Designing a helical minibinder against arsenate reductase: following the interface edit by edit

The chemical problem here is a target surface that is mostly polar and carries several positive charges. Arginines and a lysine sit among serines, threonines, asparagine and glutamines, with only a few oily or aromatic side chains between them. A binder has to pair with those charges, satisfy the small polar groups, and still find enough greasy surface to hold on to. The question is which side chain does which job, and how much change each position tolerates.

The target is arsenate reductase from Flavobacterium, an enzyme that reduces arsenate to arsenite. The binder is a 73-residue helical minibinder. Every structure and every outcome below comes from computation, not from an experiment, so any of them may be mistaken.

Target sequence: MEFLYLSTCSTCKRIMQLLPKHKDLNFRDVKVNPLSLEEVRQLAALSGSFTALINKRSQQFKISGISSKDLTEAQSEQLLVTHYSYLARPILVIDSHIYIGNSSSTVAAMVNKLT
Starting binder sequence: SREFEEKKKRLRRLMAILKILVIIVMILMAIRGANEQLQRILEFLLDKVDDSQDELDDVKEEQERERERERRQ

The two are predicted to dock like this:
Amino acid sequence: MEFLYLSTCSTCKRIMQLLPKHKDLNFRDVKVNPLSLEEVRQLAALSGSFTALINKRSQQFKISGISSKDLTEAQSEQLLVTHYSYLARPILVIDSHIYIGNSSSTVAAMVNKLT
Amino acid sequence: SREFEEKKKRLRRLMAILKILVIIVMILMAIRGANEQLQRILEFLLDKVDDSQDELDDVKEEQERERERERRQ
């Protein structure tokens, strides 16, 4: 089971402190240890789409000039291996379940799953 | 209440400053040519803009939770 985050993300670090301690939970800084294409495809299989993994609020996405309304699955797949900032964060992957983002409902679900 | 608004204001101000610094670095890269040091500074600044946006979202959500607690009283 794995928690994907960025070391530069204060919200990710706050959420990490809220999670129940679990000996099998691995933390991965995706800036330092980026996802491979195969890993991105595995996440998309769990989420149901590549676009669900995109951080549309990132400065990198805004600079890309791609309209969020016109974002295709193929474009999303390509962006996710291009730069770490395109990935929505944090992401918890456990037992074929995936939890994406920092909303309070998502964080509560992460905590419940790890309890 | 006022604490949430002050924090949001400070975060928005920080983001504005960071974005100005991004523009300055981009201008320097155009003048001197892109190099590894300037590219690292640019990446750091863009990461800080994103972090500030995340913190702003967190403050907004905390403010909504406080409003919900007040409605229940």
């Amino acid at each position: 089971m794995e928690f994907l985050y960025l070391s530069t993300c204060s919200t990710c670090k706050r959420i990490m402190q809220l999670l129940p301690k679990h000996k099998d939970l691995n933390f991965r800084d995706v800036k330092v240890n980026p996802l491979s294409l195969e890993e991105v495809r595995q996440l998309a299989a769990l989420s149901g789409s590549f676009t669900a993994l995109i951080n549309k609020r990132s400065q990198q996405f805004k600079i890309s000039g791609i309209s969020s309304k016109d974002l295709t699955e193929a474009q999303s797949e390509q962006l996710l291996v291009t730069h770490y900032s395109y990935l929505a964060r944090p992401i918890l992957v456990i037992d074929s379940h995936i939890y994406i983002g920092n909303s309070s409902s998502t964080v509560a679900a992460m905590v419940n799953k790890l309890t | 209440s006022r604490e949430f608004e002050e924090k949001k204001k400070r975060l928005r101000r920080l983001m504005a400053i960071l974005k100005i610094l991004v523009i300055i670095v981009m201008i320097l890269m155009a003048i001197r040519g892109a190099n590894e040091q300037l590219q690292r500074i640019l990446e750091f600044l863009l990461d800080k803009v994103d972090d500030s946006q995340d913190e702003l979202d967190d403050v907004k959500e905390e403010q909504e939770r406080e409003r919900e607690r007040e409605r229940r009283q």

In the starting design, nearly all the contacts come from the binder's helix 2. Its acids D47, D54, D57 and D58 form salt bridges with target K31, R89, R57 and R14, in that order. D50 and D51 hydrogen-bond to the backbone of target Q59 and S10, while L46 and V49 lie against Q59. Each variant below is built on the running best at that point, so try guessing each result before reading on.

The first variant makes three edits in helix 2: D to T at position 51, D to E at 57, and E to D at 61. It is a far poorer predicted binder, so the start remains the running best. Before the edits, D51 hydrogen-bonds to target S10, D57 pairs with R57, and E61 packs against S103 and S104 and hydrogen-bonds to S104. The model finds no dependable placement for the variant, so the new contacts can't be read. One plausible factor is that threonine has no charge and a shorter reach than many polar side chains, but the three edits can't be separated.

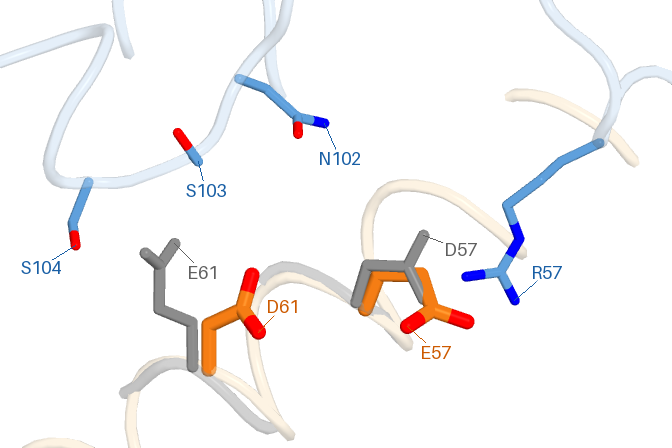
Close-up of E61D and D57E laid onto the earlier design's pose, with target R57, N102, S103 and S104; old side chains are gray, new ones orange and target residues blue. Each close-up shows one of several predicted models, with close polar atoms joined by dashes; some don't hold up in repeat predictions, and the text doesn't count them.

Next come K to Q at position 19 in helix 1, with D to E at 47 and D to V at 54 in helix 2. Predicted affinity falls sharply, and the running best is unchanged. K19 only grazes target Q59. D47 does far more: it pairs with K31, hydrogen-bonds to Y84 and packs against T8 and Y84. D54 pairs with R89. The variant's pose is too uncertain to show what replaces these. Glutamate keeps the charge at 47 but is longer, which may not suit a spot with so many contacts.

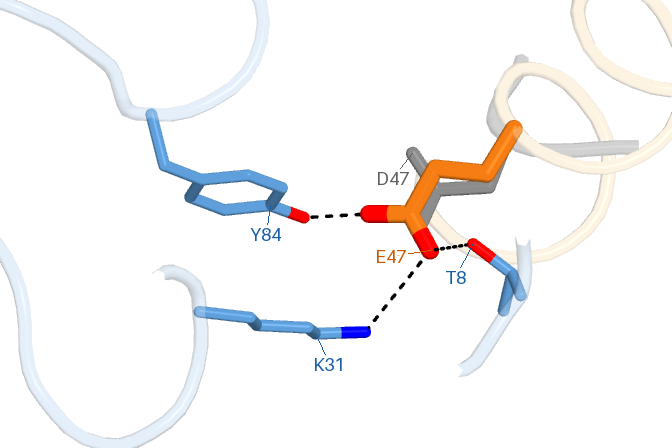
Close-up of D47E, with target T8, K31 and Y84.

The third variant changes D to T at position 50, D to R at 51 and E to S at 61. The edits are predicted to impair binding badly, and the start is kept. D50 packs on target S58 and hydrogen-bonds to the backbone of Q59, while D51 and E61 hold S10 and S104. No trustworthy pose emerges for the replacements. Arginine reverses the charge at 51, on a surface already rich in positive charge, and that is a likely part of the trouble.

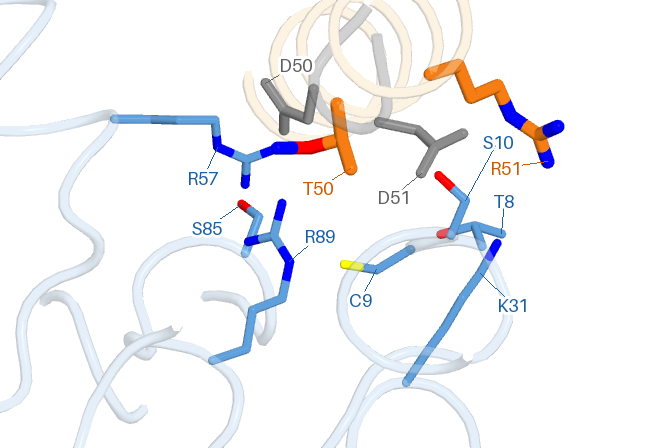
Close-up of D50T and D51R, with target T8, C9, S10, K31, R57, S85 and R89.

Then D to E at position 51 is combined with Q to R at 53 and R to A at 65. Predicted binding is weaker, though the drop is smaller than in the variants so far, and the running best stands. Q53 packs on target R57, and R65 packs on and hydrogen-bonds to S104. The new arrangement is not modelled with confidence. R53 would bring a positive charge towards R57, which is also positive, so repulsion may contribute.

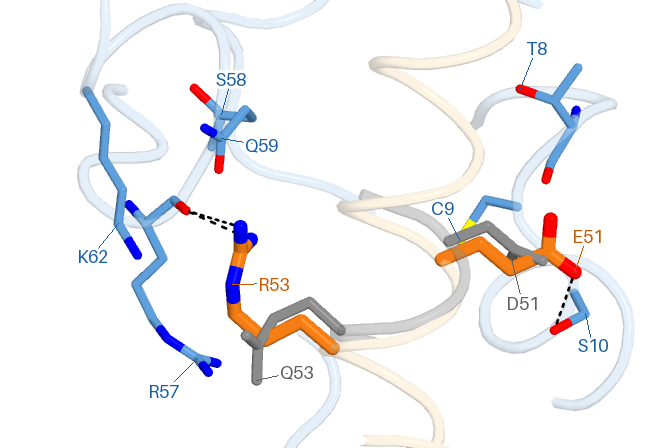
Close-up of D51E and Q53R, with target T8, C9, S10, R57, S58, Q59 and K62.

The next variant is a single edit, D to M at position 50. It is a far poorer predicted binder and is not carried forward. Because nothing else changes, the loss belongs to this edit. D50 packs on target S58 and hydrogen-bonds to the backbone of Q59, and the variant has no reliable pose to compare. Methionine's oily side chain can't make that hydrogen bond, which probably matters here.

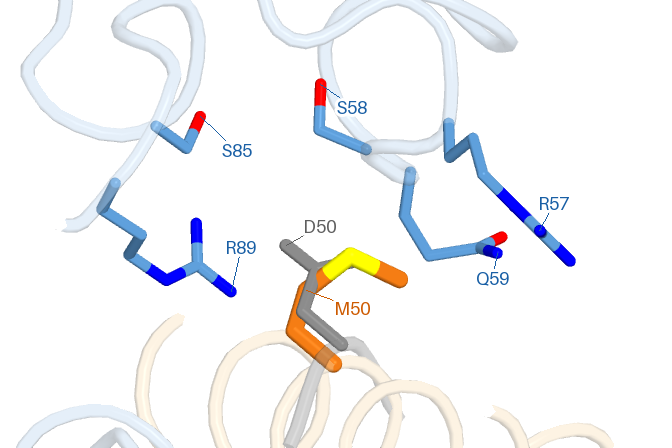
Close-up of D50M laid onto the earlier design's pose, with target R57, S58, Q59, S85 and R89.

Another single edit follows: E to D at position 43, near the start of the contacting stretch of helix 2. It is predicted to improve binding, and this variant becomes the running best. E43 hydrogen-bonds to target H83 and Y84 and packs on Y84. D43 keeps only the H83 hydrogen bond, while the nearby D47 gains one to T8. Aspartate keeps the negative charge on a shorter side chain, which may fit better, but the contact list alone doesn't fully explain the gain.

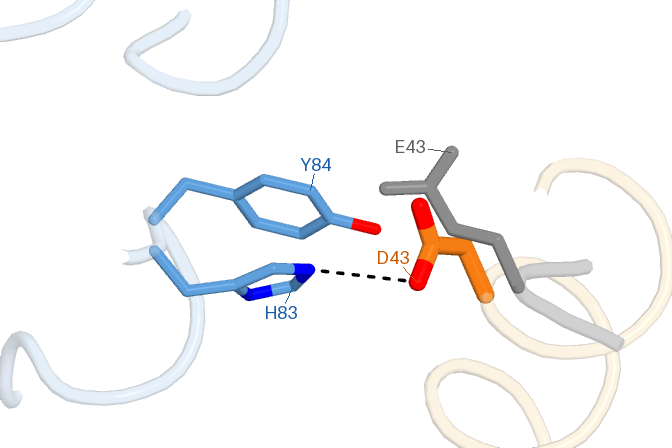
Close-up of E43D, with target H83 and Y84.

On this new background, D to L at position 50 is joined by D to N at 51 and D to E at 58. Predicted affinity falls a long way, and the running best stays put. D50 and D51 do the jobs already described, and D58 pairs with target R14 and hydrogen-bonds to T11. The variant's contacts can't be read with any confidence. Leucine, like methionine, can't replace the polar contact D50 makes with Q59, so it is a reasonable suspect.

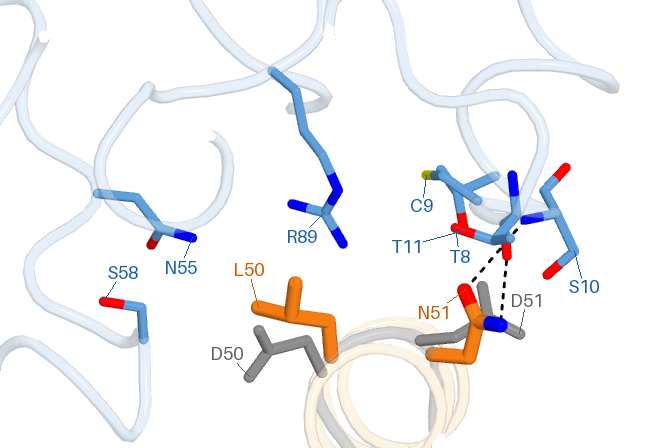
Close-up of D50L and D51N, with target T8, C9, S10, T11, N55, S58 and R89.

Now K to N at position 19, D to Q at 50 and D to H at 51 go in together. Predicted binding is much weaker, and nothing is carried forward. K19 has little contact to lose, whereas D50 and D51 hold the Q59 and S10 backbones of the target. The model again leaves the new side chains without a firm position. Glutamine is polar but bulkier than aspartate and uncharged, so polarity alone may not be enough at 50.

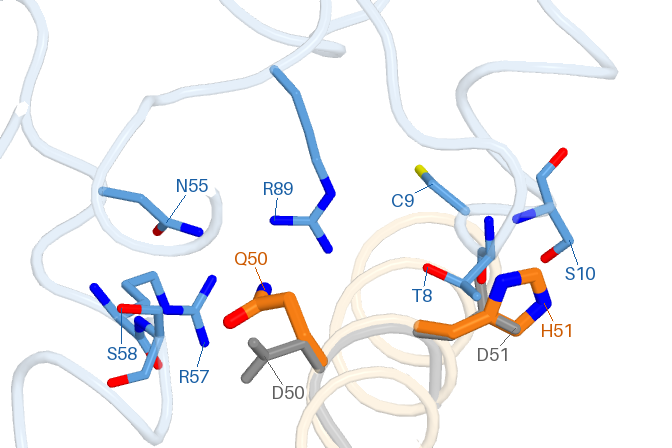
Close-up of D50Q and D51H laid onto the earlier design's pose, with target T8, C9, S10, N55, R57, S58 and R89.

The following variant has Q to L at position 53, D to L at 54 and R to Y at 65. It is a far poorer predicted binder, and the running best is retained. This time the contacts are readable. L53 still packs on target R57, and L54 swaps the salt bridge with R89 for packing on T11 and N102. Y65 finds no lasting partner, where R65 had only a slight touch on S104. Elsewhere, D43 loses its hydrogen bond to H83 and D47 loses its own to T8. The polar losses probably outweigh the oily contacts gained.

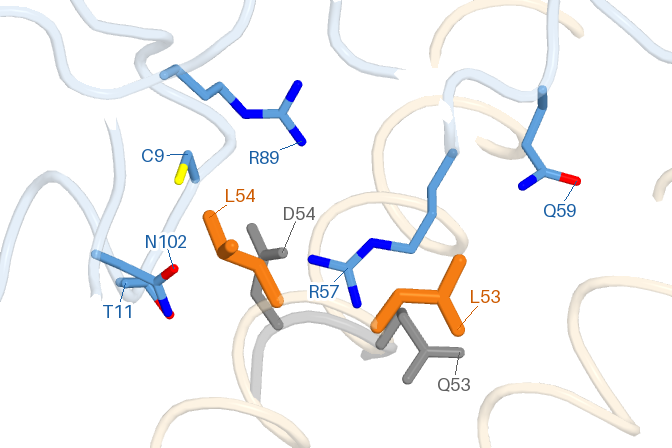
Close-up of D54L and Q53L, with target C9, T11, R57, Q59, R89 and N102.

Next are D to T at position 43, V to L at 49 and Q to K at 53. The set is predicted to impair binding severely, so the running best keeps its place. D43 hydrogen-bonds to target H83, V49 packs on Q59 and Q53 packs on R57. What the replacements do is unclear, as the predicted pose isn't dependable. Lysine at 53 would set like charge near R57, a possible cost that can't be separated from the other two edits.

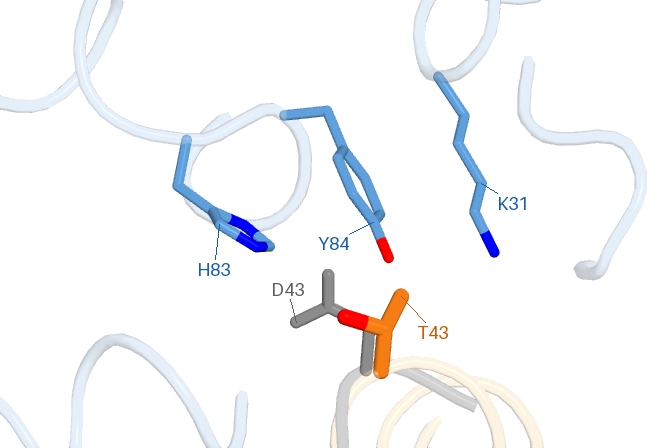
Close-up of D43T laid onto the earlier design's pose, with target K31, H83 and Y84.

A single edit comes next: D to P at position 54, in the middle of the contacting part of helix 2. Predicted affinity drops heavily, and the edit is dropped. D54's salt bridge with target R89 gives way to packing on T11. K19 gains packing on Q59, but L46 no longer packs on I63 and D58 loses its hydrogen bond to T11. Proline fits poorly inside a helix, so a disturbed backbone is the likeliest reason.

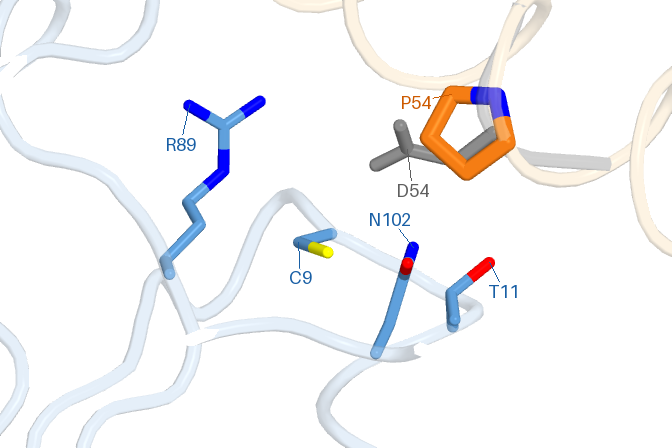
Close-up of D54P, with target C9, T11, R89 and N102.

Then L to T at position 46, D to T at 47 and E to S at 55 are tried together. The result is a much poorer predicted binder, and the running best is untouched. L46 packs on target Q59 and I63, D47 pairs with K31 and contacts T8 and Y84, and E55 lightly touches S10 and T11. The variant's own contacts remain unresolved. Threonine at 47 can't form a salt bridge with K31, which may account for part of the loss.

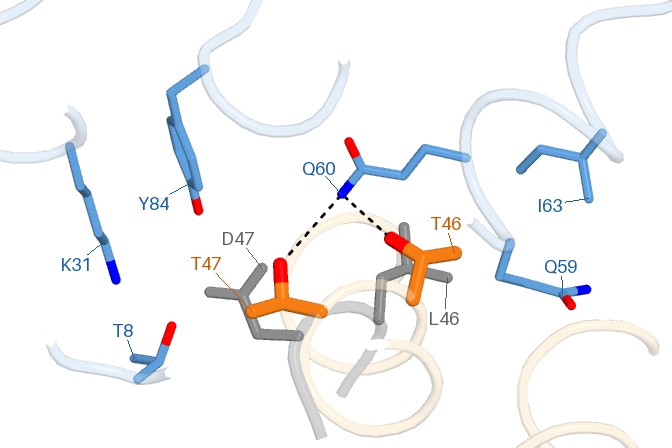
Close-up of D47T and L46T, with target T8, K31, Q59, Q60, I63 and Y84.

The next set is M to R at position 26 in helix 1, with L to F at 46 and D to M at 54 in helix 2. Predicted binding is stronger, and all three edits enter the running best. R26 adds only a faint touch on target I63. F46 keeps L46's contacts with Q59 and I63 and adds Q60. M54 gives up the salt bridge with R89 but packs on C9, T11, R89 and N102, while D58 gains a hydrogen bond to N102. Broader nonpolar contact at 46 and 54 may explain the gain, though no edit can be credited alone.

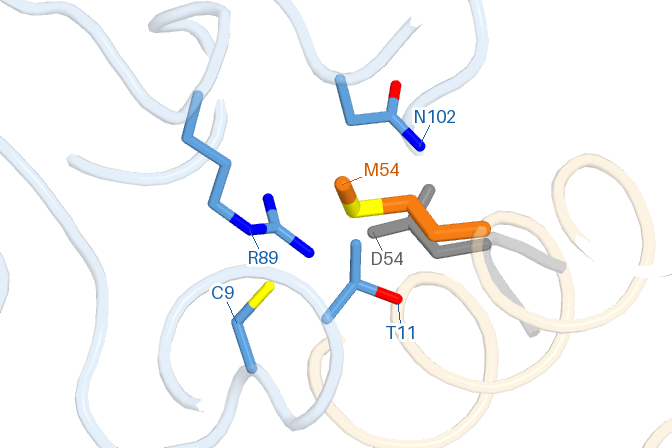
Close-up of D54M, with target C9, T11, R89 and N102.

After that come D to N at position 43, D to S at 51 and E to K at 55. They are predicted to weaken binding greatly, and the running best holds. D43 hydrogen-bonds to target H83, D51 packs on C9 and S10 and hydrogen-bonds to S10, and E55 sits lightly by S10 and T11. No solid pose shows what follows. All three edits remove negative charge, and a surface with this many arginines probably disfavors that.

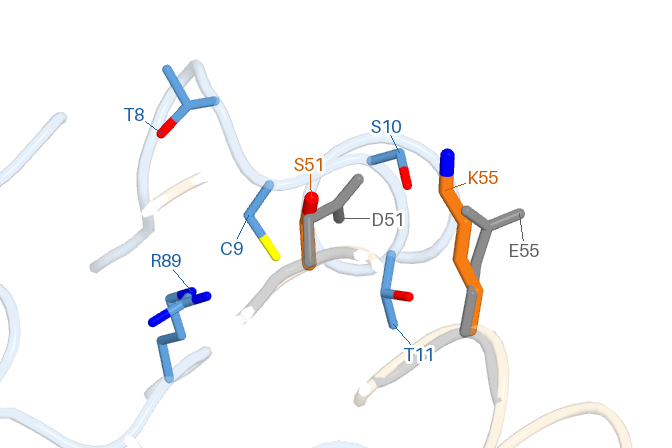
Close-up of D51S and E55K laid onto the earlier design's pose, with target T8, C9, S10, T11 and R89.

The next variant carries D to W at position 47, D to N at 50 and R to L at 65. Predicted affinity falls far below the running best, which is kept. D47 and D50 have their established roles with target K31, T8, Y84, S58 and Q59, and R65 hydrogen-bonds to S104. The replacements have no well-defined placement. Tryptophan is large and uncharged, so it is a poor stand-in for a small acid facing a lysine.

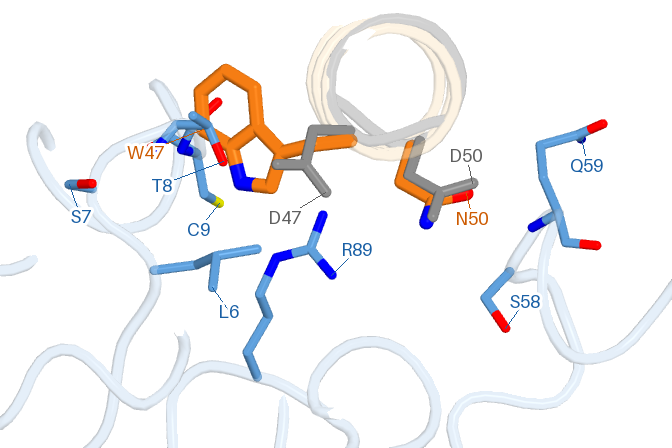
Close-up of D50N and D47W laid onto the earlier design's pose, with target L6, S7, T8, C9, S58, Q59 and R89.

Now a single edit at the start of helix 2, Q to E at position 37. Predicted binding is essentially unchanged, and the edit isn't adopted. Neither Q37 nor E37 makes any lasting contact with the target, which fits the flat result.

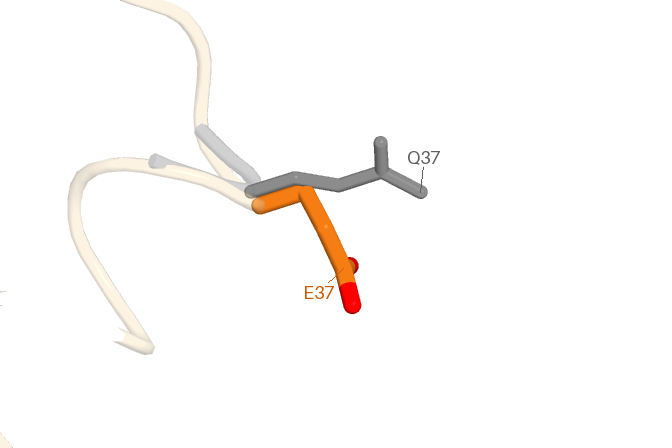
Close-up of Q37E, where no target residue is close enough to be drawn.

The following variant makes R to D at position 26, Q to I at 53 and E to D at 55. It is a poorer predicted binder, by a clear but not extreme margin, and the running best remains. D26 loses the faint touch on target I63, I53 still packs on R57, and D55 reaches only T11. L18 gains packing on Q59 and D57 a hydrogen bond to N102. Against that, D51 stops packing on S10, D58 loses its hydrogen bond to N102, and E61 loses one to S104. The scattered polar losses may tip the balance.

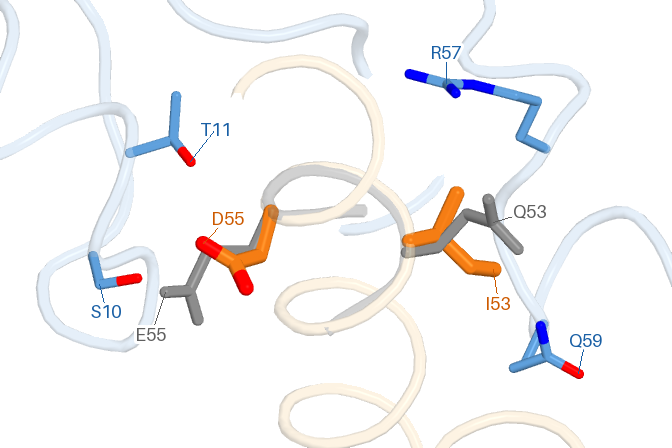
Close-up of Q53I and E55D, with target S10, T11, R57 and Q59.

Next, E to Q at position 55 goes in with D to E at 58 and R to K at 65. The trio is predicted to improve binding and becomes the running best. Q55 hydrogen-bonds to target S10, where E55 barely made contact. E58 keeps the salt bridge with R14 and the hydrogen bond to N102, adding packing on N102 but losing the hydrogen bond to T11. K65 only brushes S104. Elsewhere, F44 packs on T8, K48 hydrogen-bonds to the backbone of T8, and D50 pairs with R89, while M54 stops packing on R89. The added polar contacts plausibly help, but the credit is shared.

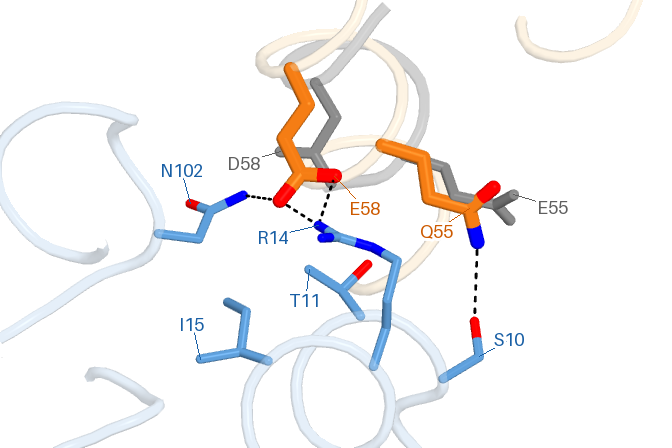
Close-up of D58E and E55Q, with target S10, T11, R14, I15 and N102.

Then M to R at position 15 and I to L at 31, both in helix 1, join F to Y at 44 in helix 2. Predicted affinity stays about level, so the running best doesn't change. R15 comes near target K62, which has the same charge, and L31 touches nothing, as I31 did. Y44 packs on T8 just as F44 does, so the key contacts are largely preserved.

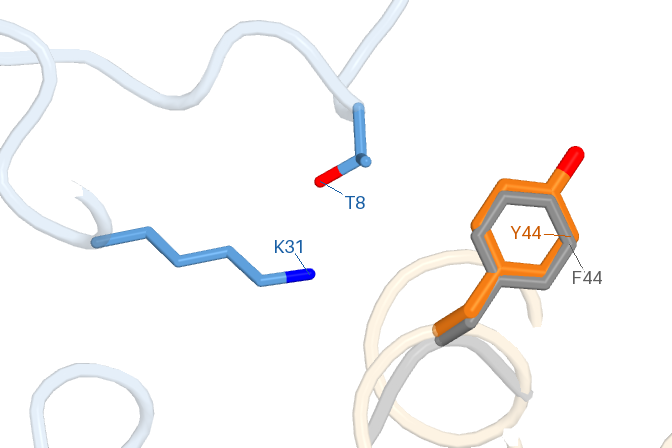
Close-up of F44Y, with target T8 and K31.

That was the last variant, so the overall best is the one with Q55, E58 and K65, which also carries D43, R26, F46 and M54. It is predicted to bind far better than the start.

Final binder sequence: SREFEEKKKRLRRLMAILKILVIIVRILMAIRGANEQLQRILDFLFDKVDDSQMQLDEVKEEQEKERERERRQ

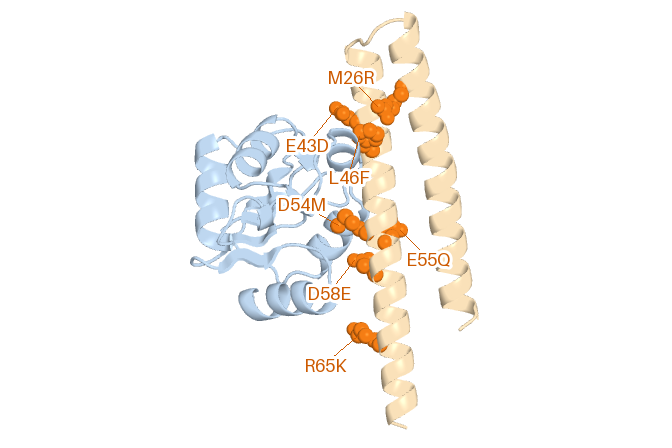
The whole final complex, with the target pale blue, the binder pale orange and the side chains that differ from the start shown as orange spheres.

What does this target want from a binder? The predictions favor one helix lined with well-placed acids. Position 47 favors aspartate, which pairs with target K31 and contacts T8 and Y84; glutamate, threonine and tryptophan all appear in losing sets. Position 50 also favors aspartate, for S58, the Q59 backbone and eventually R89. Methionine fails there on its own, and threonine, leucine, glutamine and asparagine fail in company. Position 51 looks just as strict: six different replacements sit in losing sets, though never alone.

At 43 a short acid is favored, and going from glutamate to aspartate is a gain that stands by itself. D57 pairs with target R57 and E61 holds S104; their few replacements were tried only in losing groups. At 58 an acid that reaches R14 is favored, but glutamate appears in both a losing and a winning set, so its preference over aspartate is unsettled.

Nonpolar surface helps only in places. Phenylalanine at 46, against Q59, Q60 and I63, and methionine at 54, against C9, T11 and N102, came in together, so their shares are unknown. Position 54 is not open to just anything oily, since valine and leucine sit in losing sets, and proline there is best avoided. Glutamine is the safer choice at 53, as arginine, lysine, leucine and isoleucine all came with losses, and it also looks suitable at 55. Lysine is acceptable at 65, and position 37, out of contact, matters little. Overall, the predictions favor keeping the acids that face the arginines and lysine, adding greasy contact only where the target offers a surface for it, and not putting positive charge next to R57.